Target, a Dabb family protein from Oscillospiraceae: MIRHIVFWNLKEEAEGKTKEQNAAVIREGLEALVGKVDGLLMAEVRRNFNPGGMDLCLVSEFESKEALNAYQTNPLHVKVKEFVHKVVTDRAVTDCEL

Starting binder, an 86-residue minibinder: GPPLSPEQKSFLRSIGKRLAREENISEAQAIELAYDYFRDLLANGGLREFAPRIARRARRRFARKYGKPRTLRRRLRQLFLDVFDV

Backbone model:
Amino acid sequence: MIRHIVFWNLKEEAEGKTKEQNAAVIREGLEALVGKVDGLLMAEVRRNFNPGGMDLCLVSEFESKEALNAYQTNPLHVKVKEFVHKVVTDRAVTDCEL
Amino acid sequence: GPPLSPEQKSFLRSIGKRLAREENISEAQAIELAYDYFRDLLANGGLREFAPRIARRARRRFARKYGKPRTLRRRLRQLFLDVFDV
């Protein structure tokens, strides 16, 4: 089982929306993939409340490394990525085995 | 390879527009580069461990076809890792 953790910083405004509105779009888009993308077991997107950290955090879990790798090209996921890349400034990722 | 879905094509055009702007190459060249990378990634089952090698291969094919682009640098490799190898 694989834990996939992503942090983003967001633009203050992008795509005609505020940072908070864009964070909600990302959350809704990514969390909706559970039950639709094979091997995606959970996805939770939450806003950072502390200053000095990154704006947004995804915690997700996958059945296997193969499931995580297939996710990278999955049409439903890349539709969300199309939005994400327009509204983010920075990204960090950690993938670990459980 | 298999035909790409509408979502995959839309994504690759969006990445290509960004890449063209950031790397100062034509939109057509940038979209072709994005397609090359994505098709190789798809053929390898999205394997992250191949992503740097796939990016290097796509860059080499681009250079053979269009000449050595001065703007395809370390930032491009990082862009591919960040966008495609998530």

The site lay mainly along the target's helical stretch from N69 to K86, with an extension onto the neighboring strand at R91. The binder's first helix ran past target P75, V78, E82 and H85, its second helix covered target T73, and its tail reached toward the strand. All structures and binding effects described here were predicted by computation, and none was measured.

The first mutant carried G45→Y and L47→V in a binder loop, where G45 grazed target N69 and A70 and L47 rested on N69. As modeled, the pair appeared to impair binding severely, and no reliable complex emerged. A tyrosine may have been too bulky for a loop so close to the target, although the valine could also have been responsible.

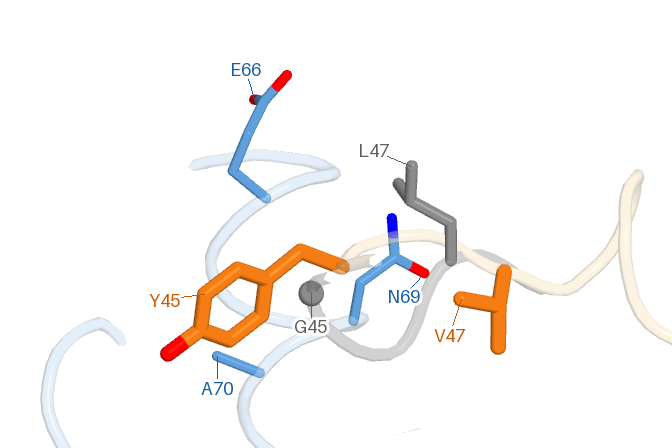
G45→Y and L47→V, laid onto the parent's pose near target E66, N69 and A70, with old side chains in gray, new ones in orange and target residues in blue. Dashes in these pictures mark polar contacts in a single prediction; a bond that most other predictions lack is treated as absent in the text.

Next came E7→S, G46→P and L47→D. Binder E7 lay against target P75 and K79, G46 brushed N69 and Q72, and L47 touched N69. Binding was predicted to be far looser than for the parent sequence, with no dependable pose. Serine lacks the reach and charge of glutamate, and proline restricts a backbone that glycine leaves flexible, so either could have contributed.

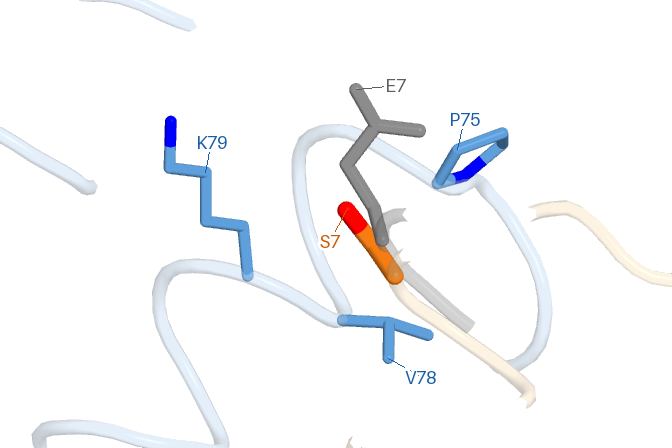
E7→S beside target P75, V78 and K79.

G46→Q, R48→H and D82→Y altered the loop glycine near target N69 and Q72 along with two charged residues: binder R48 formed a salt bridge with target D95, and binder D82 another with target R91. For this binder, the combination greatly hindered predicted binding and left the pose uncertain. Removing two complementary charge pairs at once was a plausible cause.

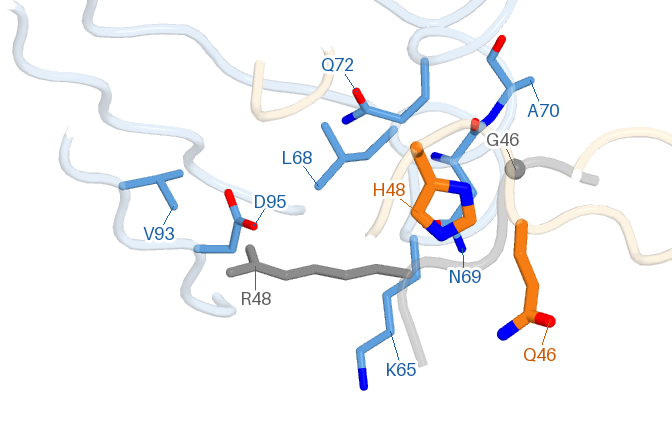
R48→H and G46→Q, laid onto the parent's pose near target N69, Q72 and D95.

Another mutant combined S5→A, R59→L and V83→I. Binder S5 sat on target P75, R59 had no lasting contact with the target, and V83 only skimmed K81. Its computed binding was judged better, and it became the parent sequence. A5 stayed on target P75 and L59 remained out of contact, while I83 now leaned on target H85. The extra carbon of isoleucine may have helped it reach the ring, but the three changes were not tested separately.

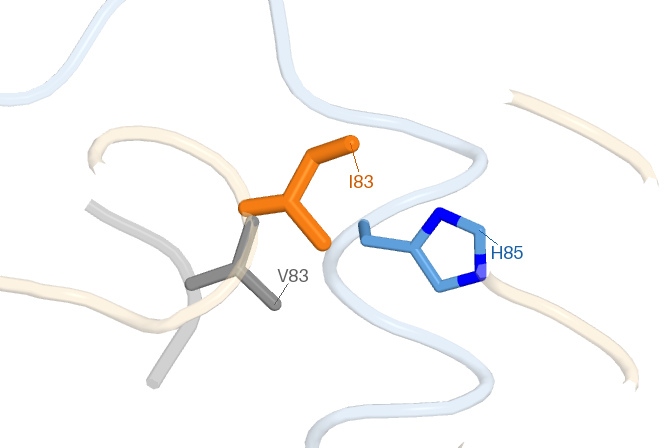
V83→I beside target H85.

S10→G, F11→L and D85→Y followed. Binder S10 made a hydrogen bond to target E82, F11 lay across V78, K81 and E82, and binder D85 paired with target R91. Against the parent sequence, this mutant lost heavily on predicted affinity, and its placement could not be trusted. It had given up a hydroxyl, an aromatic ring and a negative charge, and glycine may also have weakened the helix.

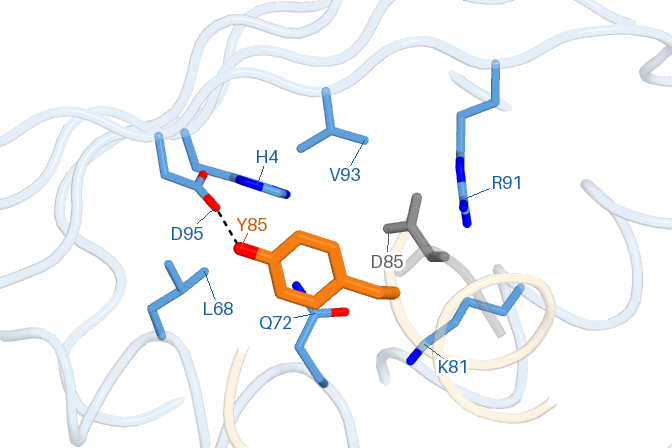
D85→Y among target residues including Q72, K81 and R91.

The set E7→R, R18→K and L42→N involved three separate contacts. Binder E7 touched target P75 and K79, L42 covered T73, and R18 lay on H85, hydrogen-bonding to both its side chain and its backbone. The result was expected to be a much looser binder, and no convincing pose was found. Arginine near target K79 may have brought repulsion, while asparagine offered less nonpolar cover for T73.

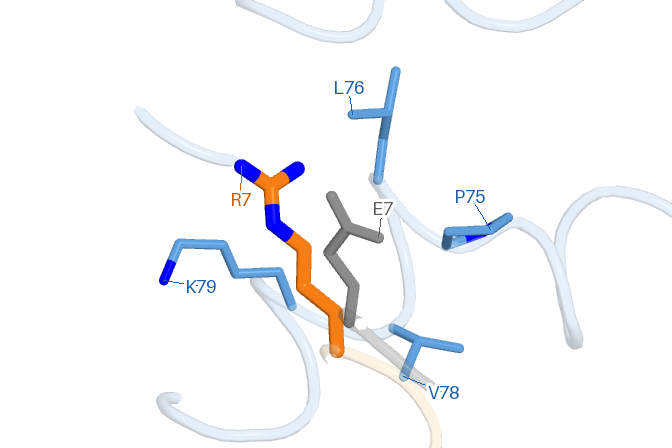
E7→R beside target P75, L76, V78 and K79.

E7→I and F11→V both lay in the binder's first helix, where the old residues together spanned the target from P75 to E82. In the model they appeared to weaken binding sharply, leaving no settled complex. Both new side chains branch at the β carbon, which helices tend to disfavor, and valine offers far less surface than phenylalanine.

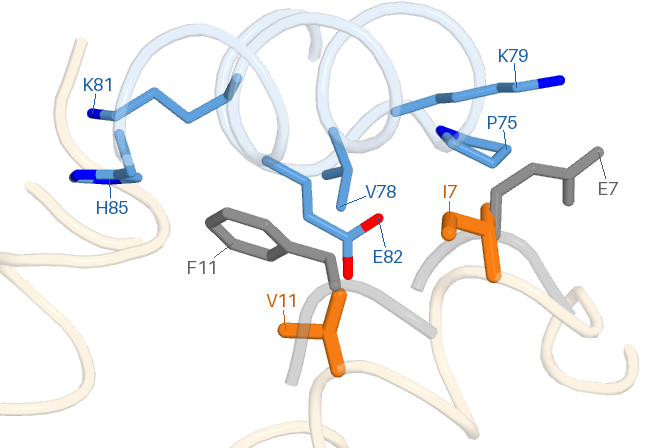
E7→I and F11→V facing the target from P75 to H85.

F11→V was also paired with F38→I, replacing the binder rings that met target V78, K81 and E82 and, at position 38, target T73. This mutant was predicted to bind far more loosely and could not be placed with confidence. Both valine mutants had now fared badly, which suggested a need for bulk at position 11, though each carried a second change.

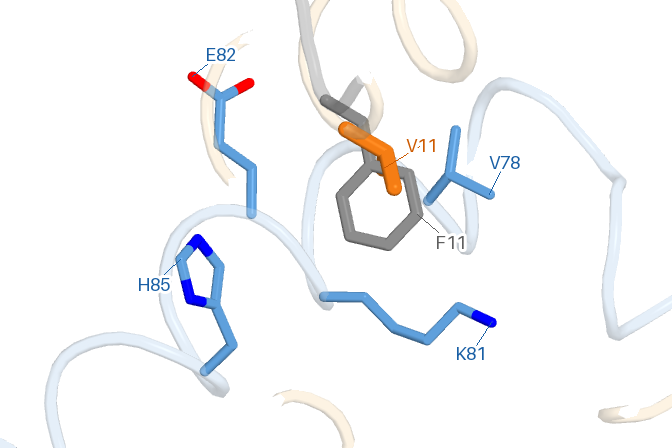
F11→V, laid onto the parent's pose beside target V78, K81, E82 and H85.

Q8→S and R48→P came next. Binder Q8 hydrogen-bonded to the backbone of target T73 and lay on P75 and V78. Binder R48 made a hydrogen bond to target H4 and a salt bridge to D95, touched L68 and Q72, and sat near the like charge of R91. The changes strongly hindered computed binding, and no credible pose remained. Serine and proline were probably too short to replace these far-reaching side chains.

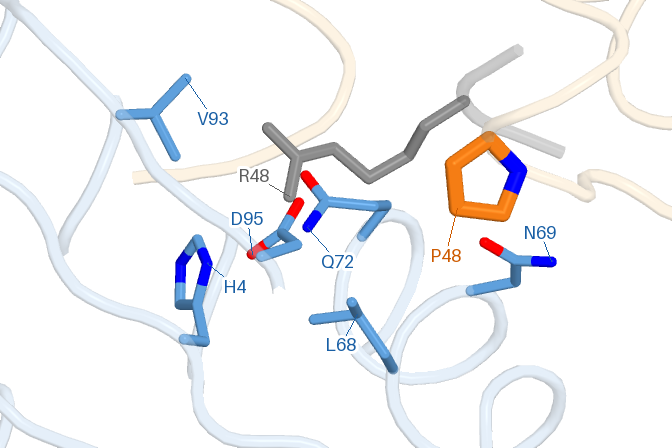
R48→P near target H4, L68, Q72 and D95.

S14→T, R18→K and L47→I were all chemically conservative. Binder S14 touched target E82 and, like R18, hydrogen-bonded to H85, while L47 now only grazed target N69. Predicted binding was judged far worse, with the pose unresolved. Threonine's added methyl group may have crowded the helices, and lysine cannot reproduce arginine's hydrogen-bond geometry, but the cause remained open.

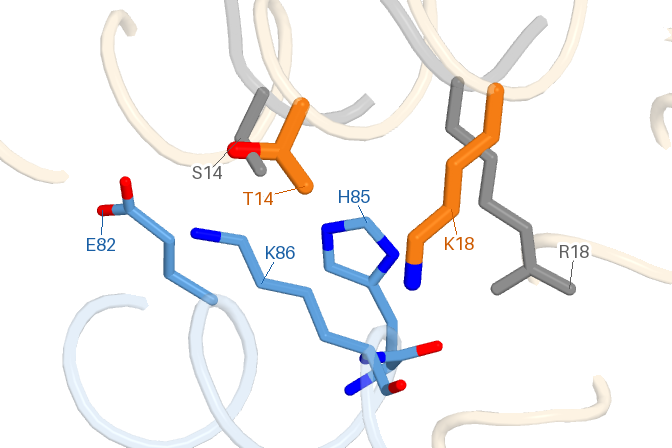
S14→T and R18→K, laid onto the parent's pose beside target E82, H85 and K86.

R18→A and L47→N returned to two of those positions, the binder arginine bonded to target H85 and the leucine at the fringe of N69. This mutant won on predicted affinity and became the parent sequence. A18 scarcely reached target H85, whereas N47 settled against N69. A small, neutral amide may have suited this polar edge better than leucine. The arginine's hydrogen bonds were evidently dispensable here, so their loss alone was unlikely to explain the lysine mutants.

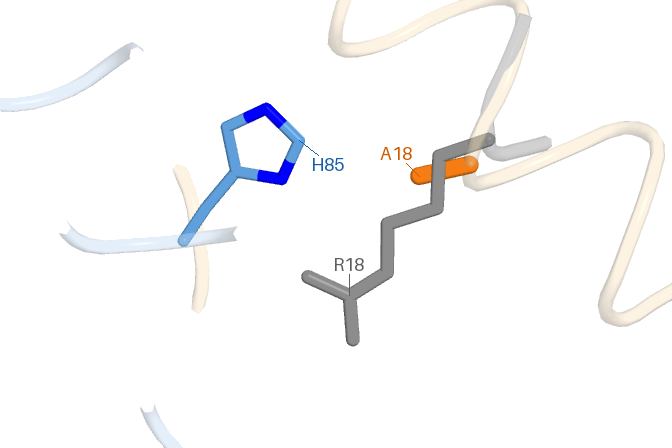
R18→A beside target H85.

In A5→W, E7→I and L81→N, the first two binder residues touched target P75, with E7 also on K79, while L81 had no regular target contact. The outcome was a much looser binder by prediction. W5 and I7 kept the same partners and N81 brushed target R91, but binder Q8 lost its contact with P75 and S14 its contact with E82. The new side chains may have displaced the first helix, or asparagine may have disturbed the binder's own packing.

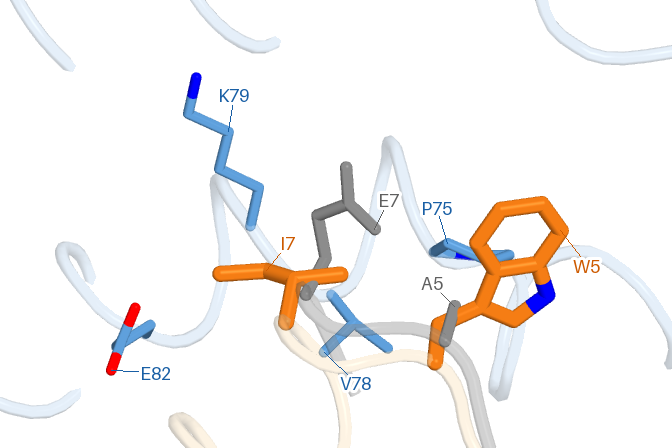
E7→I and A5→W near target P75, V78, K79 and E82.

L12→A and F50→S changed two binder residues that made no persistent contact with the target. The modeled effect was a large loss of binding. Neither replacement engaged the target, yet the interface shifted. Binder Q8 left target V78, while S14 and I15 lost their contacts with H85. New contacts formed from binder F11 to target H85, from the I83 backbone to K81, and from F84 to Q72. The two large nonpolar residues had probably helped hold the binder's helices in position.

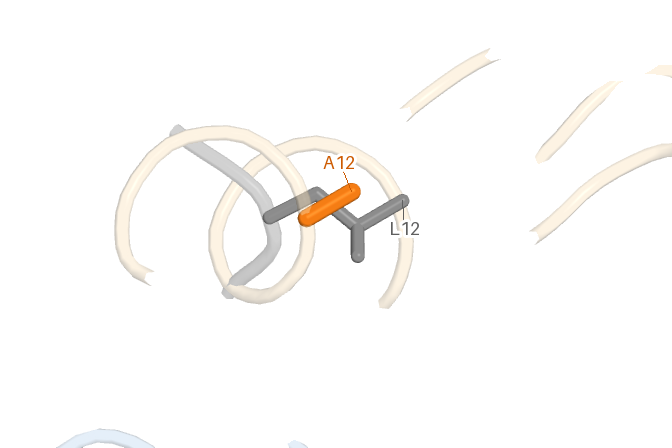
L12→A, with no target residue near enough to be drawn.

D82→E and F84→L lay in the binder's fourth helix, where D82 by now only skimmed target R91 and the F84 backbone hydrogen-bonded to K81. Predicted binding was about on par with the parent sequence, which was retained. E82 of the binder remained marginal to target R91, and L84 merely brushed K81. A backbone hydrogen bond appeared between binder V86 and target H4, perhaps offsetting the one lost.

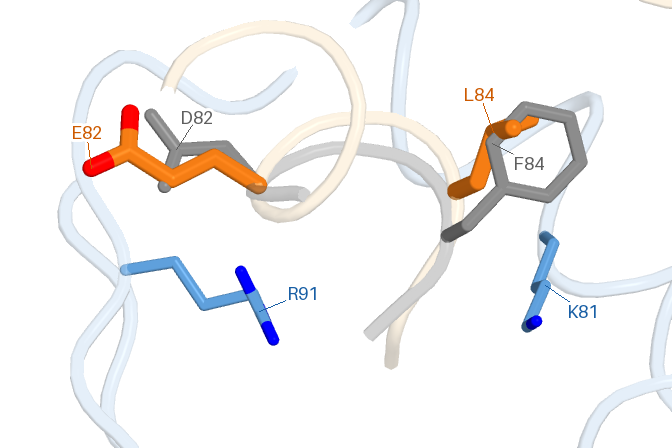
F84→L and D82→E beside target K81 and R91.

E7→A, L42→F and I83→V acted on binder residues that touched target P75 and K79, covered T73, and lightly met K81, respectively. Together they hindered predicted binding. A7 kept target P75 but lost K79, F42 still covered T73, and V83 fell out of regular contact. Every mutant lacking E7 had ranked lower, consistent with a benefit from a long acidic side chain near the target lysine, although none changed it alone.

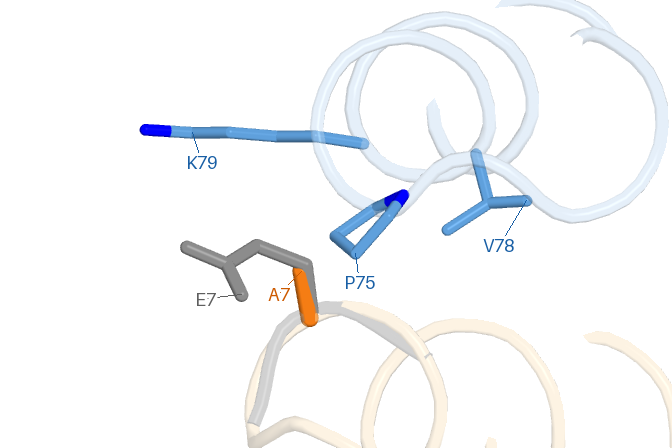
E7→A beside target P75, V78 and K79.

F11→L, L42→A and G45→E were then combined. Binder F11 spanned target V78, K81 and E82, L42 lay on T73, and G45 formed a backbone-to-backbone hydrogen bond with A70. Computed binding was judged worse. L11 kept all three partners, but A42 hardly reached target T73, and E45 lost the hydrogen bond, only grazing N69 and A70. Binder Q8 also slipped off target P75, although I83 gained H85. Thinner cover over T73 and a less snug loop were plausible costs.

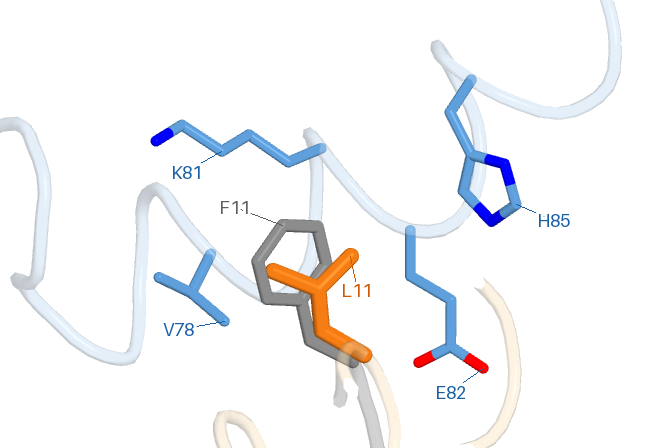
F11→L facing target V78, K81, E82 and H85.

A18→R, F80→M and D82→A replaced binder residues with little hold on the target: A18 grazed H85, D82 grazed R91, and F80 had no stable contact. This mutant came out ahead on predicted affinity and became the parent sequence. R18 again lay on target H85 and made both hydrogen bonds, binder I83 also pressed on H85, and M80 and A82 made no lasting contacts. Better enclosure of the histidine was a possible reason. However, arginine had now been both removed and restored in improved mutants, so its own contribution remained uncertain.

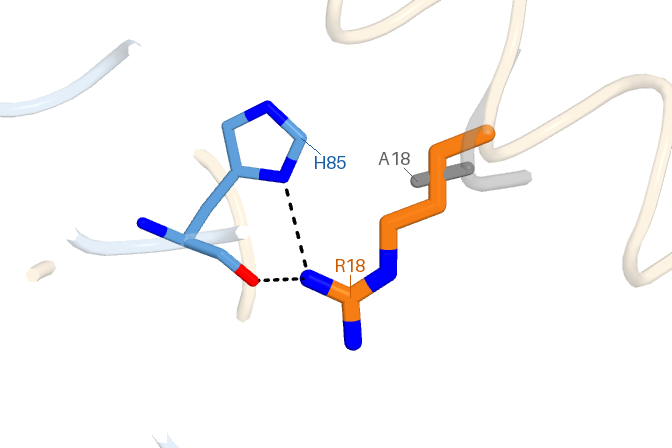
A18→R beside target H85.

F11→H and R18→S changed the binder ring over target V78, K81 and E82 and the arginine at H85. The resulting binder was predicted to be far looser, without a trustworthy pose. Since alanine had been tolerated at position 18, suspicion fell more on histidine, whose small polar ring may have suited the nonpolar patch poorly.

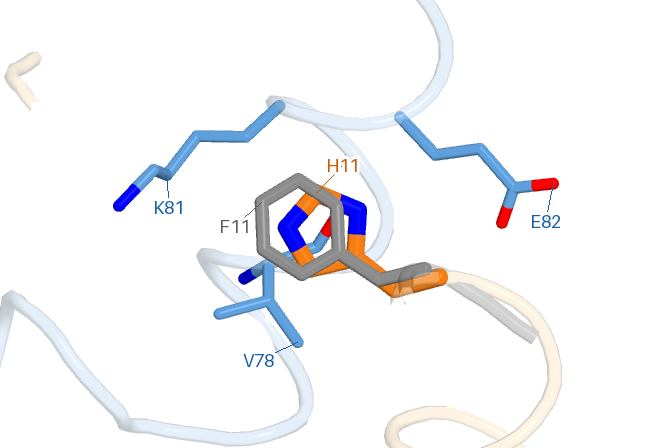
F11→H, laid onto the parent's pose beside target V78, K81 and E82.

F11→Y and V86→Y placed tyrosines at that same patch and at the binder's C terminus, where V86 touched target K81 and V84 and made a backbone hydrogen bond to R91. As modeled, the pair appeared to enhance binding, and it was kept. Y11 preserved the contacts with target V78, K81 and E82, while Y86 spread across H85, V88, D90 and R91. The broader terminal contact was a plausible source of the gain, though the hydroxyl of Y11 may also have contributed.

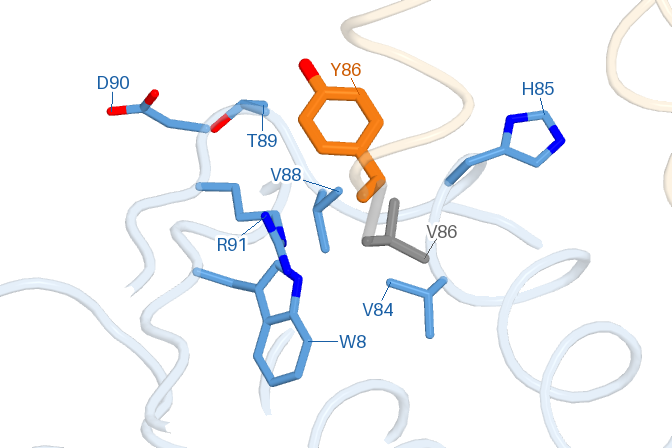
V86→Y among target residues including H85, V88, D90 and R91.

This mutant was the best design overall, with a confidently modeled interface and far better predicted binding than the start. It carried S5→A, F11→Y, L47→N, R59→L, F80→M, D82→A, V83→I and V86→Y.

Final binder: GPPLAPEQKSYLRSIGKRLAREENISEAQAIELAYDYFRDLLANGGNREFAPRIARRALRRFARKYGKPRTLRRRLRQLMLAIFDY

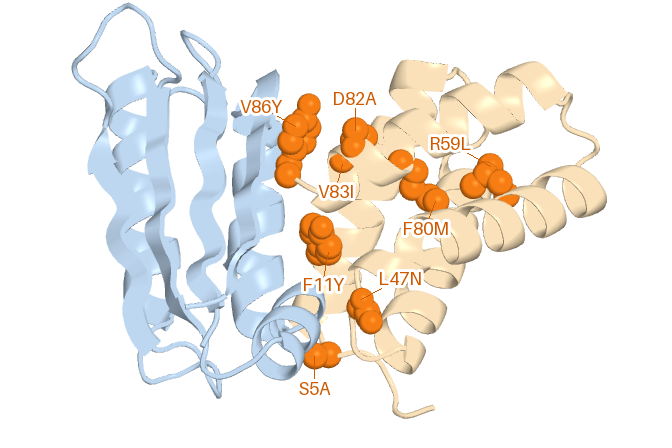
The final complex, with the target in pale blue, the binder in pale orange and the side chains that differ from the start as orange spheres.

Because changes always came in groups, the preferences of this target could only be inferred. The predictions favored a large aromatic residue, phenylalanine or tyrosine, at binder position 11 over target V78, K81 and E82. Around it they favored E7 beside target K79, Q8 reaching the T73 backbone, and small serines at 10 and 14 bonding to E82 and H85. Target T73 was best served by the nonpolar cover of binder F38, L41 and L42, and the adjoining loop by glycines at 45 and 46, followed by N47 and R48. At the other end of the site, the best design surrounded target H85 with binder R18, I83 and Y86, and paired binder D85 with target R91.

The predictions disfavored smaller side chains at binder position 11, loss of E7, bulky or rigid replacements for the loop glycines, and stripping of nonpolar residues such as L12 and F50, which seemed to support the interface without touching the target.